Client: The target is a PD-(D/E)XK nuclease transposase family protein from Rickettsia. Where does the 65-residue minibinder sit on it?

Target: MQNGYAGAFLSRVQFYSCIAFSSQLKRGKEYADLAPVVMVVITAGFQALPEEKECISYHQTINVGNGKHQLKCLSYVFVELDKFTKEADKLESLEDDWLYMMTKFDRANNIQKMK

Starting binder: MSLAEEVLRESLRLAAEKIKSGAKSAVIAGKLPKDLPVVIIYSSPDDDEDIEERVRRAVEAVNRQ

This is the structural model for those sequences.
């Protein structure tokens, strides 16, 4: 079982999502007022989801028996920059354009730090 | 579905701006299209306890709206 480095990161992500969701319930608020929270997790330099092949993955709470998504309060989108490998001439969408830019700037930032 | 794609598009734009400016990490919380609360985390650090505090602060600012 993966309880090491990536597991600790994933636990922190879920913890942060709980903070974001539960902090909505303040004085004068009702449970019906709680809005669903989306966590967008962008990573570089480590493997957050070792079993995922795709750069972008969506994580939701579903009924495992029928696939229905009725528990909508917490959802996650992982964007793993290390898994984005398209070259500039292969970009097909606006999302590809932004991913390409982020990957190039992240790499450039790391190179500039090294002497 | 369609909402997730809209959230992703705006999230990538905001994160790209932070990375372009040289940020090593970022926590961005806000309301995206349709007033959906979104928390964006850009991180590579392993033991960055600052992310938790930054999440709390960012979420608190959004909740004041």
């Amino acid at each position: 079982m993966q309880n090491g480095y990536a597991g600790a990161f994933l636990s922190r992500v879920q913890f942060y999502s709980c903070i974001a969701f539960s902090s909505q319930l303040k004085r004068g608020k009702e449970y019906a007022d709680l809005a669903p929270v989306v966590m967008v997790v962008i990573t570089a330099g480590f493997q957050a989801l070792p079993e995922e092949k795709e750069c972008i993955s969506y994580h939701q709470t579903i009924n495992v028996g029928n696939g229905k998504h009725q528990l909508k309060c917490l959802s996650y989108v992982f964007v793993e920059l290390d898994k984005f490998t398209k070259e500039a001439d292969k970009l097909e969408s606006l999302e590809d354009d932004w991913l390409y830019m982020m990957t190039k700037f992240d790499r450039a930032n790391n190179i500039q730090k090294m002497k | 579905m369609s909402l997730a794609e809209e959230v992703l598009r705006e999230s990538l734009r905001l994160a790209a701006e932070k990375i372009k400016s040289g940020a090593k990490s970022a926590v961005i919380a806000g309301k995206l299209p349709k007033d959906l609360p979104v928390v964006i985390i850009y991180s590579s650090p392993d033991d960055d306890e600052d992310i938790e505090e930054r999440v709390r602060r960012a979420v608190e600012a959004v909740n004041r709206q």

Consultant: Its second strand pairs with a target strand, while its two helices cover largely hydrophobic surfaces on either side. All structures and outcomes here come from computation, not from experiment.

Client: What does K20F + L36M + I40W do to the binder?

Consultant: K20 rests on target F105, L36 meets target P36 and V38, and I40 grazes target V40 and I42. The mutant is a much poorer predicted binder than its parent, meaning the best design so far. The new side chains all make contact, but binder P37 and I19 lose backbone hydrogen bonds to target V38 and N109. Added bulk may unseat the binder.

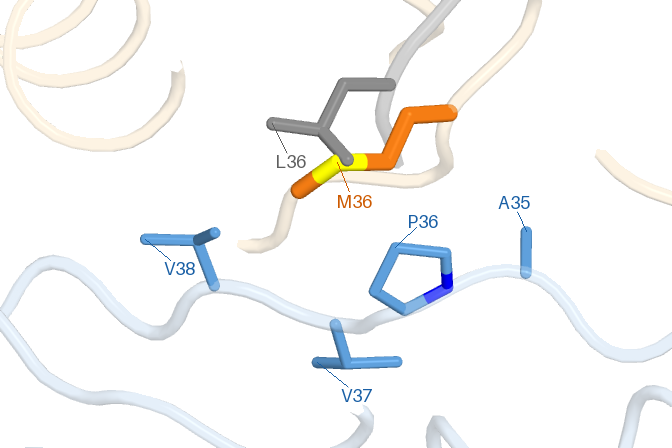
L36M beside target P36 and V38, with the old side chain gray, the new one orange and the target blue. In every panel, a dashed line is a polar contact in that particular model; the discussion ignores those that don't recur across predictions.

Client: And A16S + I19V + S44M?

Consultant: A16 touches target W98 and M102, I19 covers target M102, F105 and D106, and S44 skims target Y5, A44 and F46. The combination is predicted to impair binding. M44 reaches target D106, but S16 loses M102, and V19 loses D106 and the backbone bond to N109. Reduced hydrophobic packing may be responsible, though no substitution is isolated.

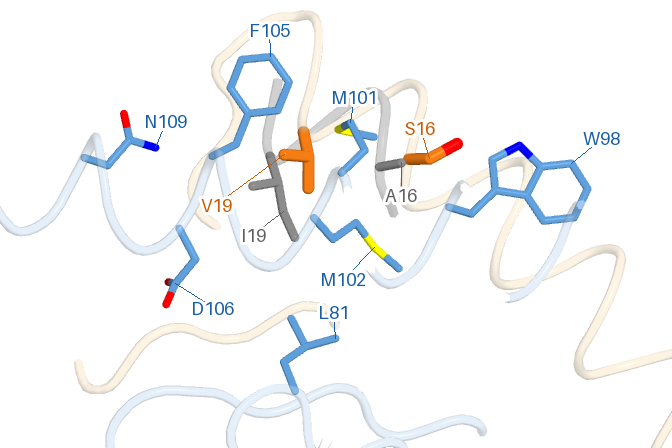
I19V and A16S near target W98, M102, F105 and D106.

Client: What about S44T alone, at that lightly touching serine?

Consultant: This is a much better predicted binder and becomes the parent. T44 settles against target A44. Its extra methyl group probably adds packing, and its branching may steady the end of the paired strand.

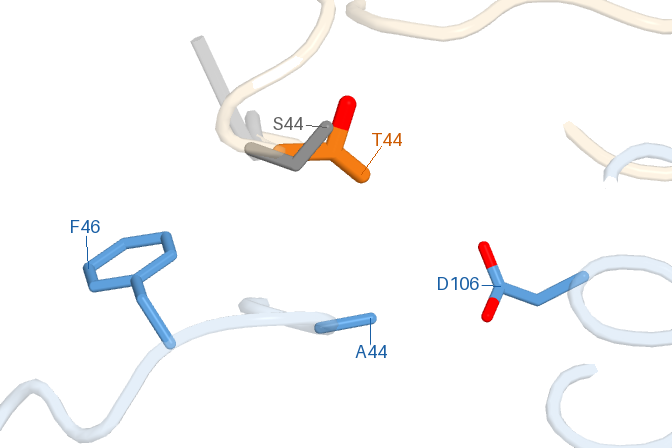
S44T with target A44, F46 and D106.

Client: How does L8E fare?

Consultant: L8, in the first helix, lies against target I56. The substitution is predicted to impair binding. E8 trades that contact for a hydrogen bond to target Y58, probably poor compensation for putting a charge on a hydrophobic patch.

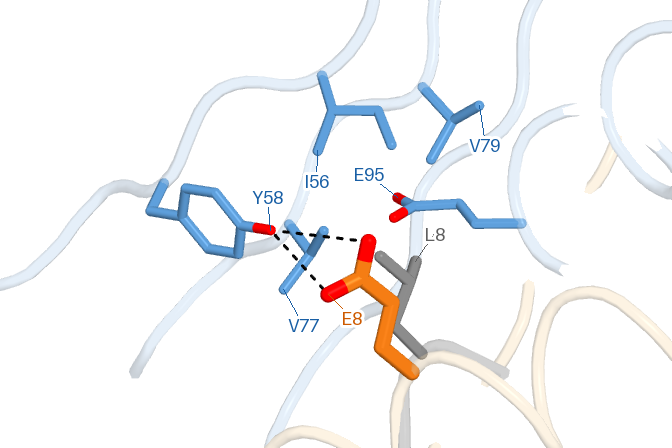
L8E among target I56, Y58 and V77.

Client: And R56G, in the second helix?

Consultant: R56 leans on target I19. The mutant is a poorer predicted binder. G56 makes no lasting contact, and glycine's flexibility may also loosen the helix.

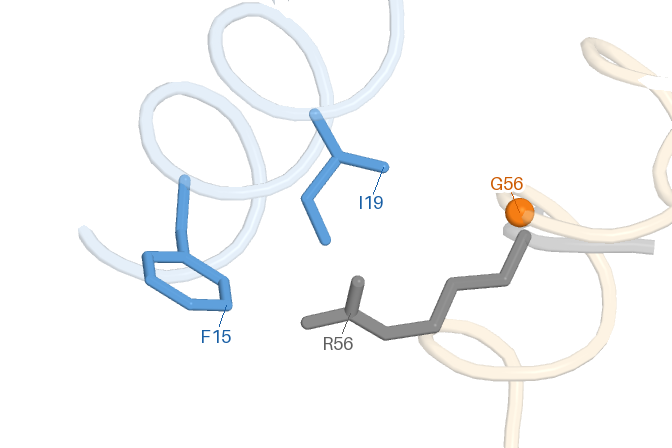
R56G beside target F15 and I19.

Client: What happens with L12R + K20E + G22S?

Consultant: L12 nestles among target V79, E95, W98, L99 and M102, K20 meets target F105, and G22 brushes target N109. These changes are predicted to impair binding severely. No reliable bound arrangement emerges, so new contacts are unknown. Burying arginine in a hydrophobic pocket is a plausible cause.

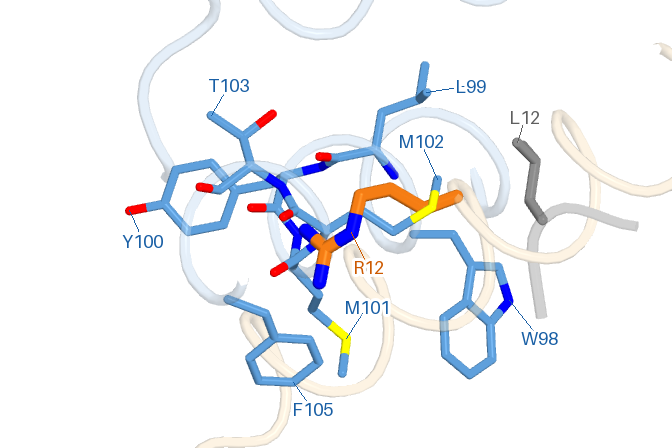
L12R, overlaid on the parent's pose, near target W98, L99 and M102.

Client: And L12I + L36Y + E52R?

Consultant: L12 occupies that pocket, L36 touches target P36 and V38, and E52 lies along target F15, Y16 and I19. The result is a much poorer predicted binder. R52 keeps its neighbors, but I12 loses target V79 and E95, Y36 shifts from target V38 to A35, and binder N63 loses its hydrogen bonds to target S23. Poorer pocket filling may contribute.

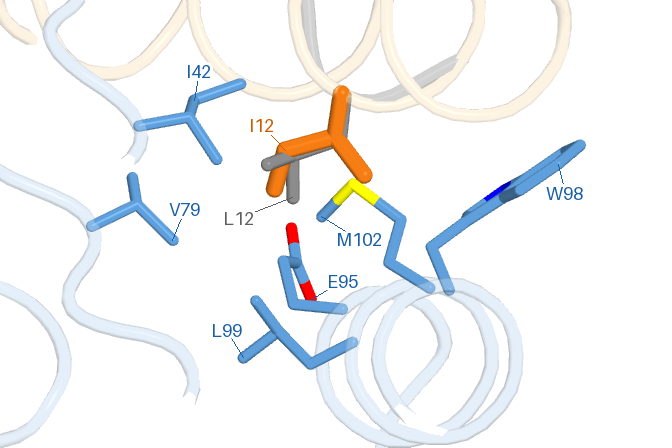
L12I with target V79, W98, L99 and M102.

Client: What of R13H + L36M + I41M?

Consultant: R13 contacts target W98, L36 target P36 and V38, and I41, on the paired strand, target Y16 and M39. Together the substitutions are predicted to impair binding greatly. H13 retains its contact, while M36 loses target P36. M41 keeps the strand pairing and target Y16, but exchanges M39 for F9 and V13. Flexible methionines may fit less snugly, though the blame cannot be divided.

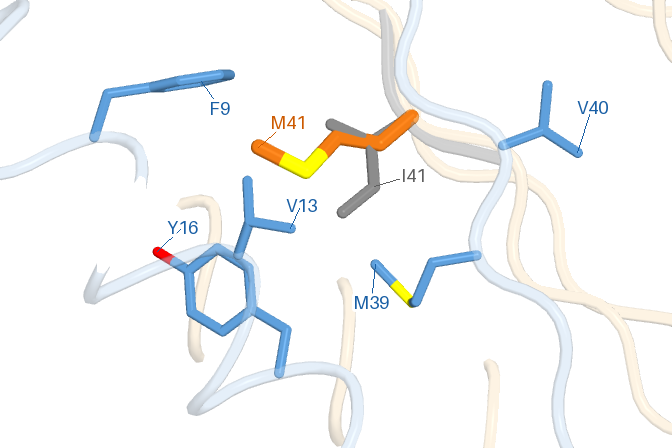
I41M among target F9, V13, Y16 and M39.

Client: How about L12F + S43E + D47S?

Consultant: L12 sits in its pocket, S43 pairs with the target strand and touches target F9 and F46, and D47 has no stable partner. This mutant is a better predicted binder, and all three substitutions carry forward. F12 reaches target I56 instead of E95, keeping the other pocket contacts. E43 loses target F46 but forms a salt bridge with target R12, and S47 stays free. Fuller packing, the charge pair or both may outweigh a few contacts lost elsewhere.

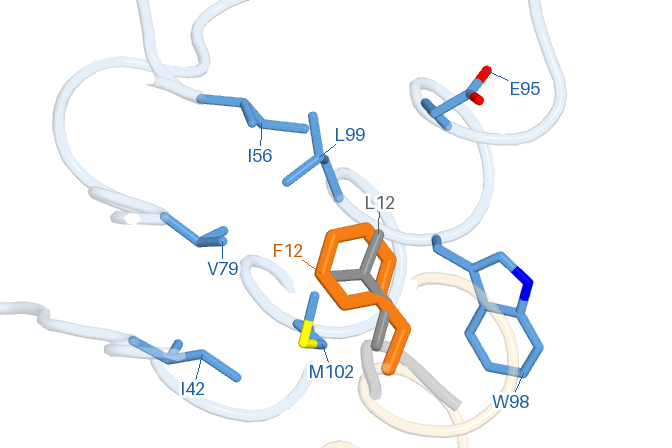
L12F surrounded by target I56, V79, W98, L99 and M102.

Client: What does P45A do?

Consultant: This loop proline rests on target G45 and F46. Predicted binding is about the same, so the parent stays. A45 keeps target G45 and gains a backbone hydrogen bond with target A44, perhaps offsetting the loss of F46.

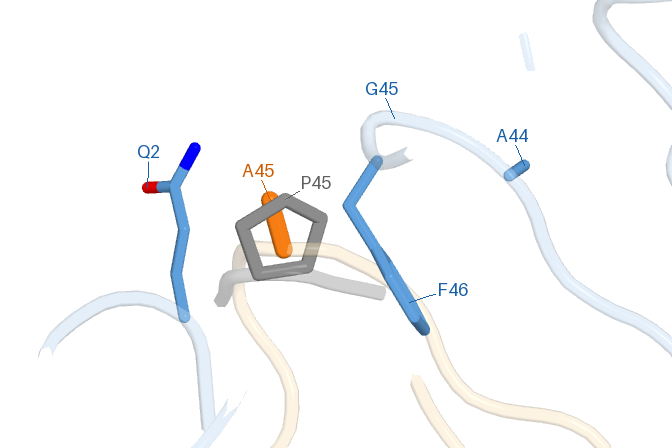
P45A beside target A44, G45 and F46.

Client: And V55A?

Consultant: V55, in the second helix, presses on target Y16. Alanine is predicted to impair binding sharply. It hardly reaches the target, and despite some new contacts nearby, binder I51 and E52 also lose Y16, while R56 loses target I19. Valine seems to seat this whole stretch of helix.

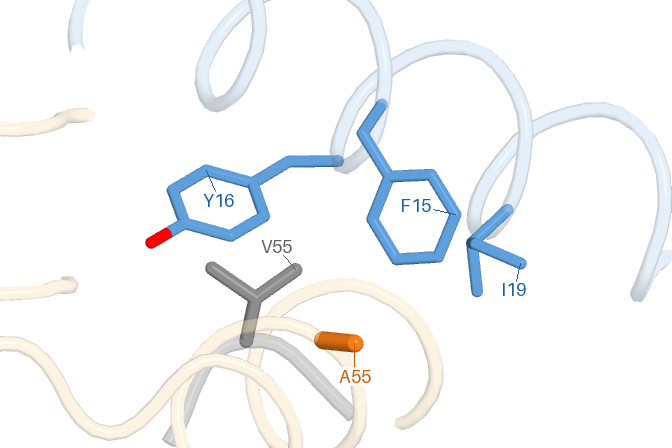
V55A facing target F15, Y16 and I19.

Client: What about Y42N, on the paired strand?

Consultant: Y42 lies against target I42 and hydrogen-bonds to target D106. The mutant is a much poorer predicted binder and cannot be placed with confidence. Asparagine is probably too short to supply both the ring's packing and the hydroxyl's reach.

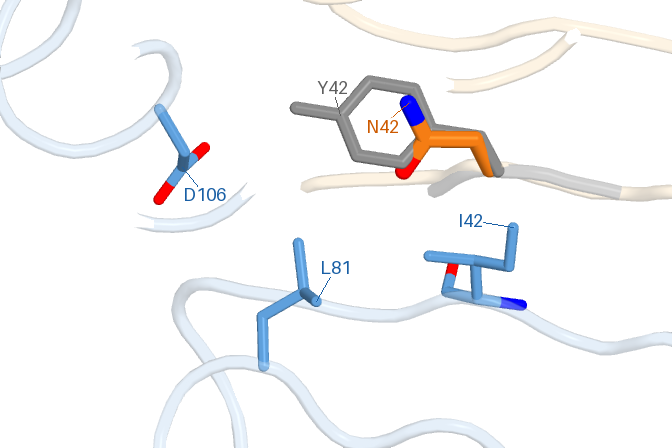
Y42N with target I42, L81 and D106.

Client: And V38F, on the same strand?

Consultant: Binder V38 only grazes target V38 and V40. Predicted binding is essentially unchanged, and the parent is kept. F38 still merely brushes target V38, suggesting that this side chain contributes little to the interface.

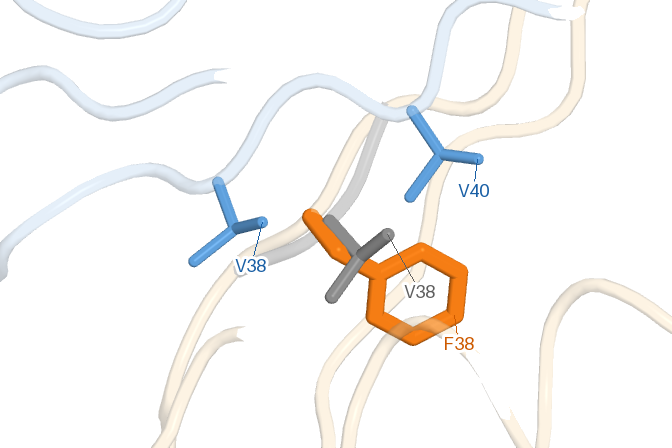
Binder V38F near target V38 and V40.

Client: How does N63Q compare?

Consultant: N63, late in the second helix, hydrogen-bonds to the side chain and backbone of target S23 and also engages target R27. The substitution is predicted to impair binding. Q63 gives up those interactions and rests on target K26. The extra methylene likely carries the amide out of position.

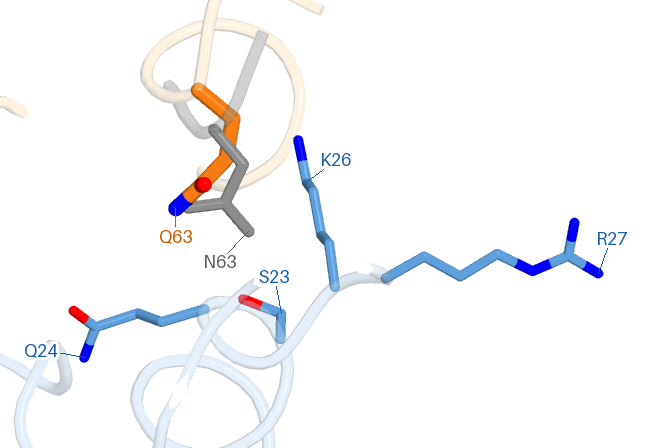
N63Q beside target S23, K26 and R27.

Client: What comes of I19V + G22I + R56I?

Consultant: I19 covers target M102, F105 and D106, G22 skims target N109, and R56 meets target I19. This is a much poorer predicted binder, with no trustworthy pose from which to read contacts. Valine may underfill its site, or the loop may need glycine's flexibility, but neither idea is tested alone.

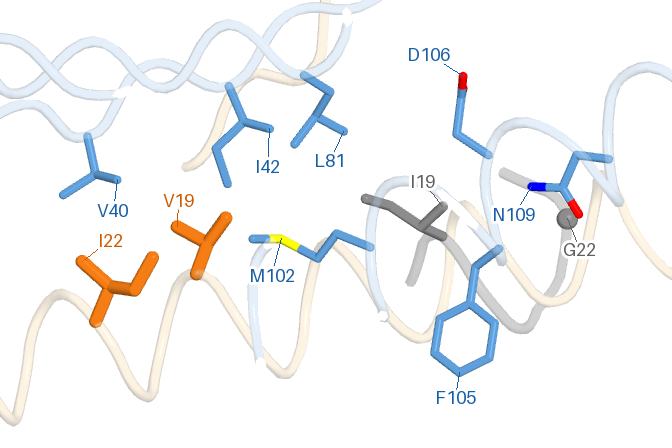
I19V and G22I, overlaid on the parent's pose, near target M102, F105, D106 and N109.

Client: And L8H?

Consultant: In this parent, L8 touches target I56 and V77. Histidine makes a poorer predicted binder. It keeps V77 and both contacts and hydrogen-bonds to target Y58, yet loses I56, as glutamate does. That hydrophobic contact appears to matter more than the polar bond.

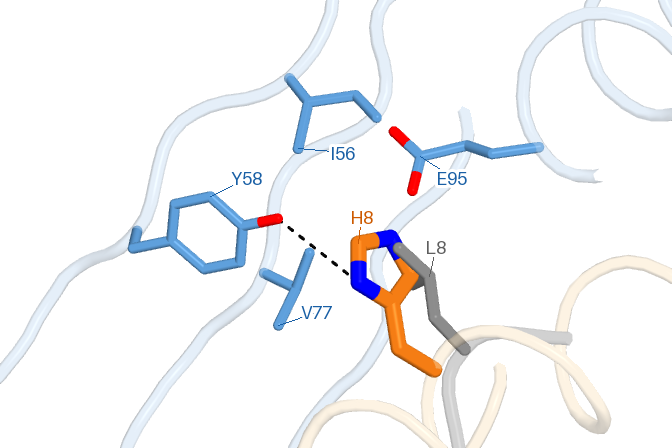
L8H among target I56, Y58 and V77.

Client: What about D46E?

Consultant: D46, in a loop, forms a salt bridge with target K113. Predicted binding holds about level, so aspartate stays. E46 preserves the bridge and adds some packing on K113, suggesting that either acid serves.

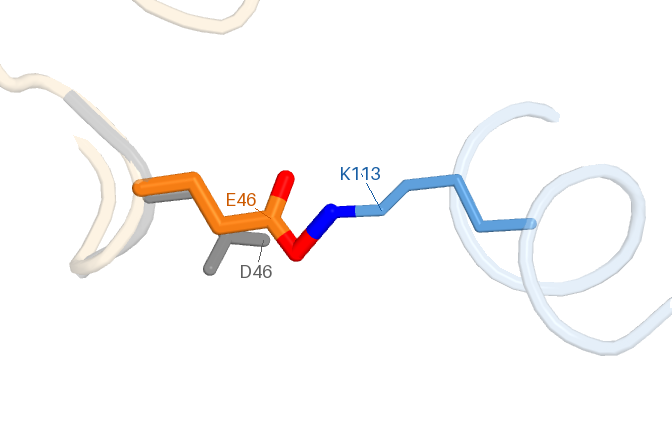
D46E beside target K113.

Client: Which design is best overall?

Consultant: The one carrying L12F + S43E + S44T + D47S. It is a much better predicted binder than the start, with a confidently modelled interface.

Its sequence: MSLAEEVLRESFRLAAEKIKSGAKSAVIAGKLPKDLPVVIIYETPDSDEDIEERVRRAVEAVNRQ

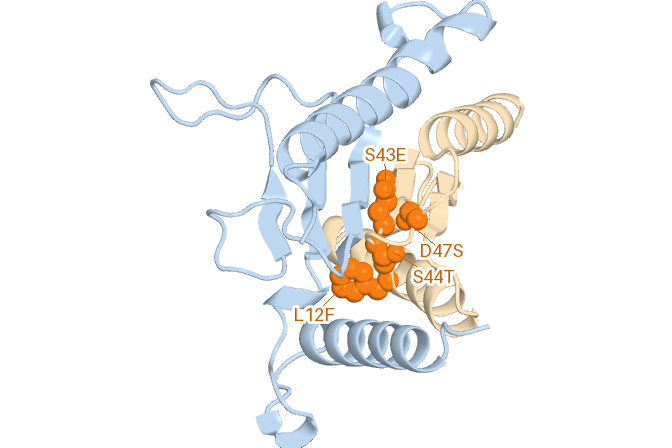
The final complex, with the target pale blue, the binder pale orange and the side chains of L12F + S43E + S44T + D47S as orange spheres.

Client: So what does this target want from a binder?

Consultant: The predictions favor a strand whose backbone, at binder positions 37, 39, 41 and 43, pairs with target V38 through A44. Along it they favor I41 against target Y16 and M39, Y42 reaching target D106, and threonine at 44, the only gain traced to a single substitution.

In the first helix they favor leucine at 8 on target I56, a large hydrophobic residue at 12 in the pocket by target W98, and probably isoleucine at 19. F12 and the E43 salt bridge to target R12 are supported only as part of a combination. In the second helix they favor V55 on target Y16, a side chain at 56 that reaches target I19, and asparagine at 63 for target S23.

Binder positions 38, 45 and 46 tolerate the changes tried. The predictions argue against polar or charged residues at 8 and probably 12, against shrinking 42, 55 or 56, and against lengthening 63. Replacing L36 also deserves caution, although it fares badly only in mutants with other substitutions and is never tried alone.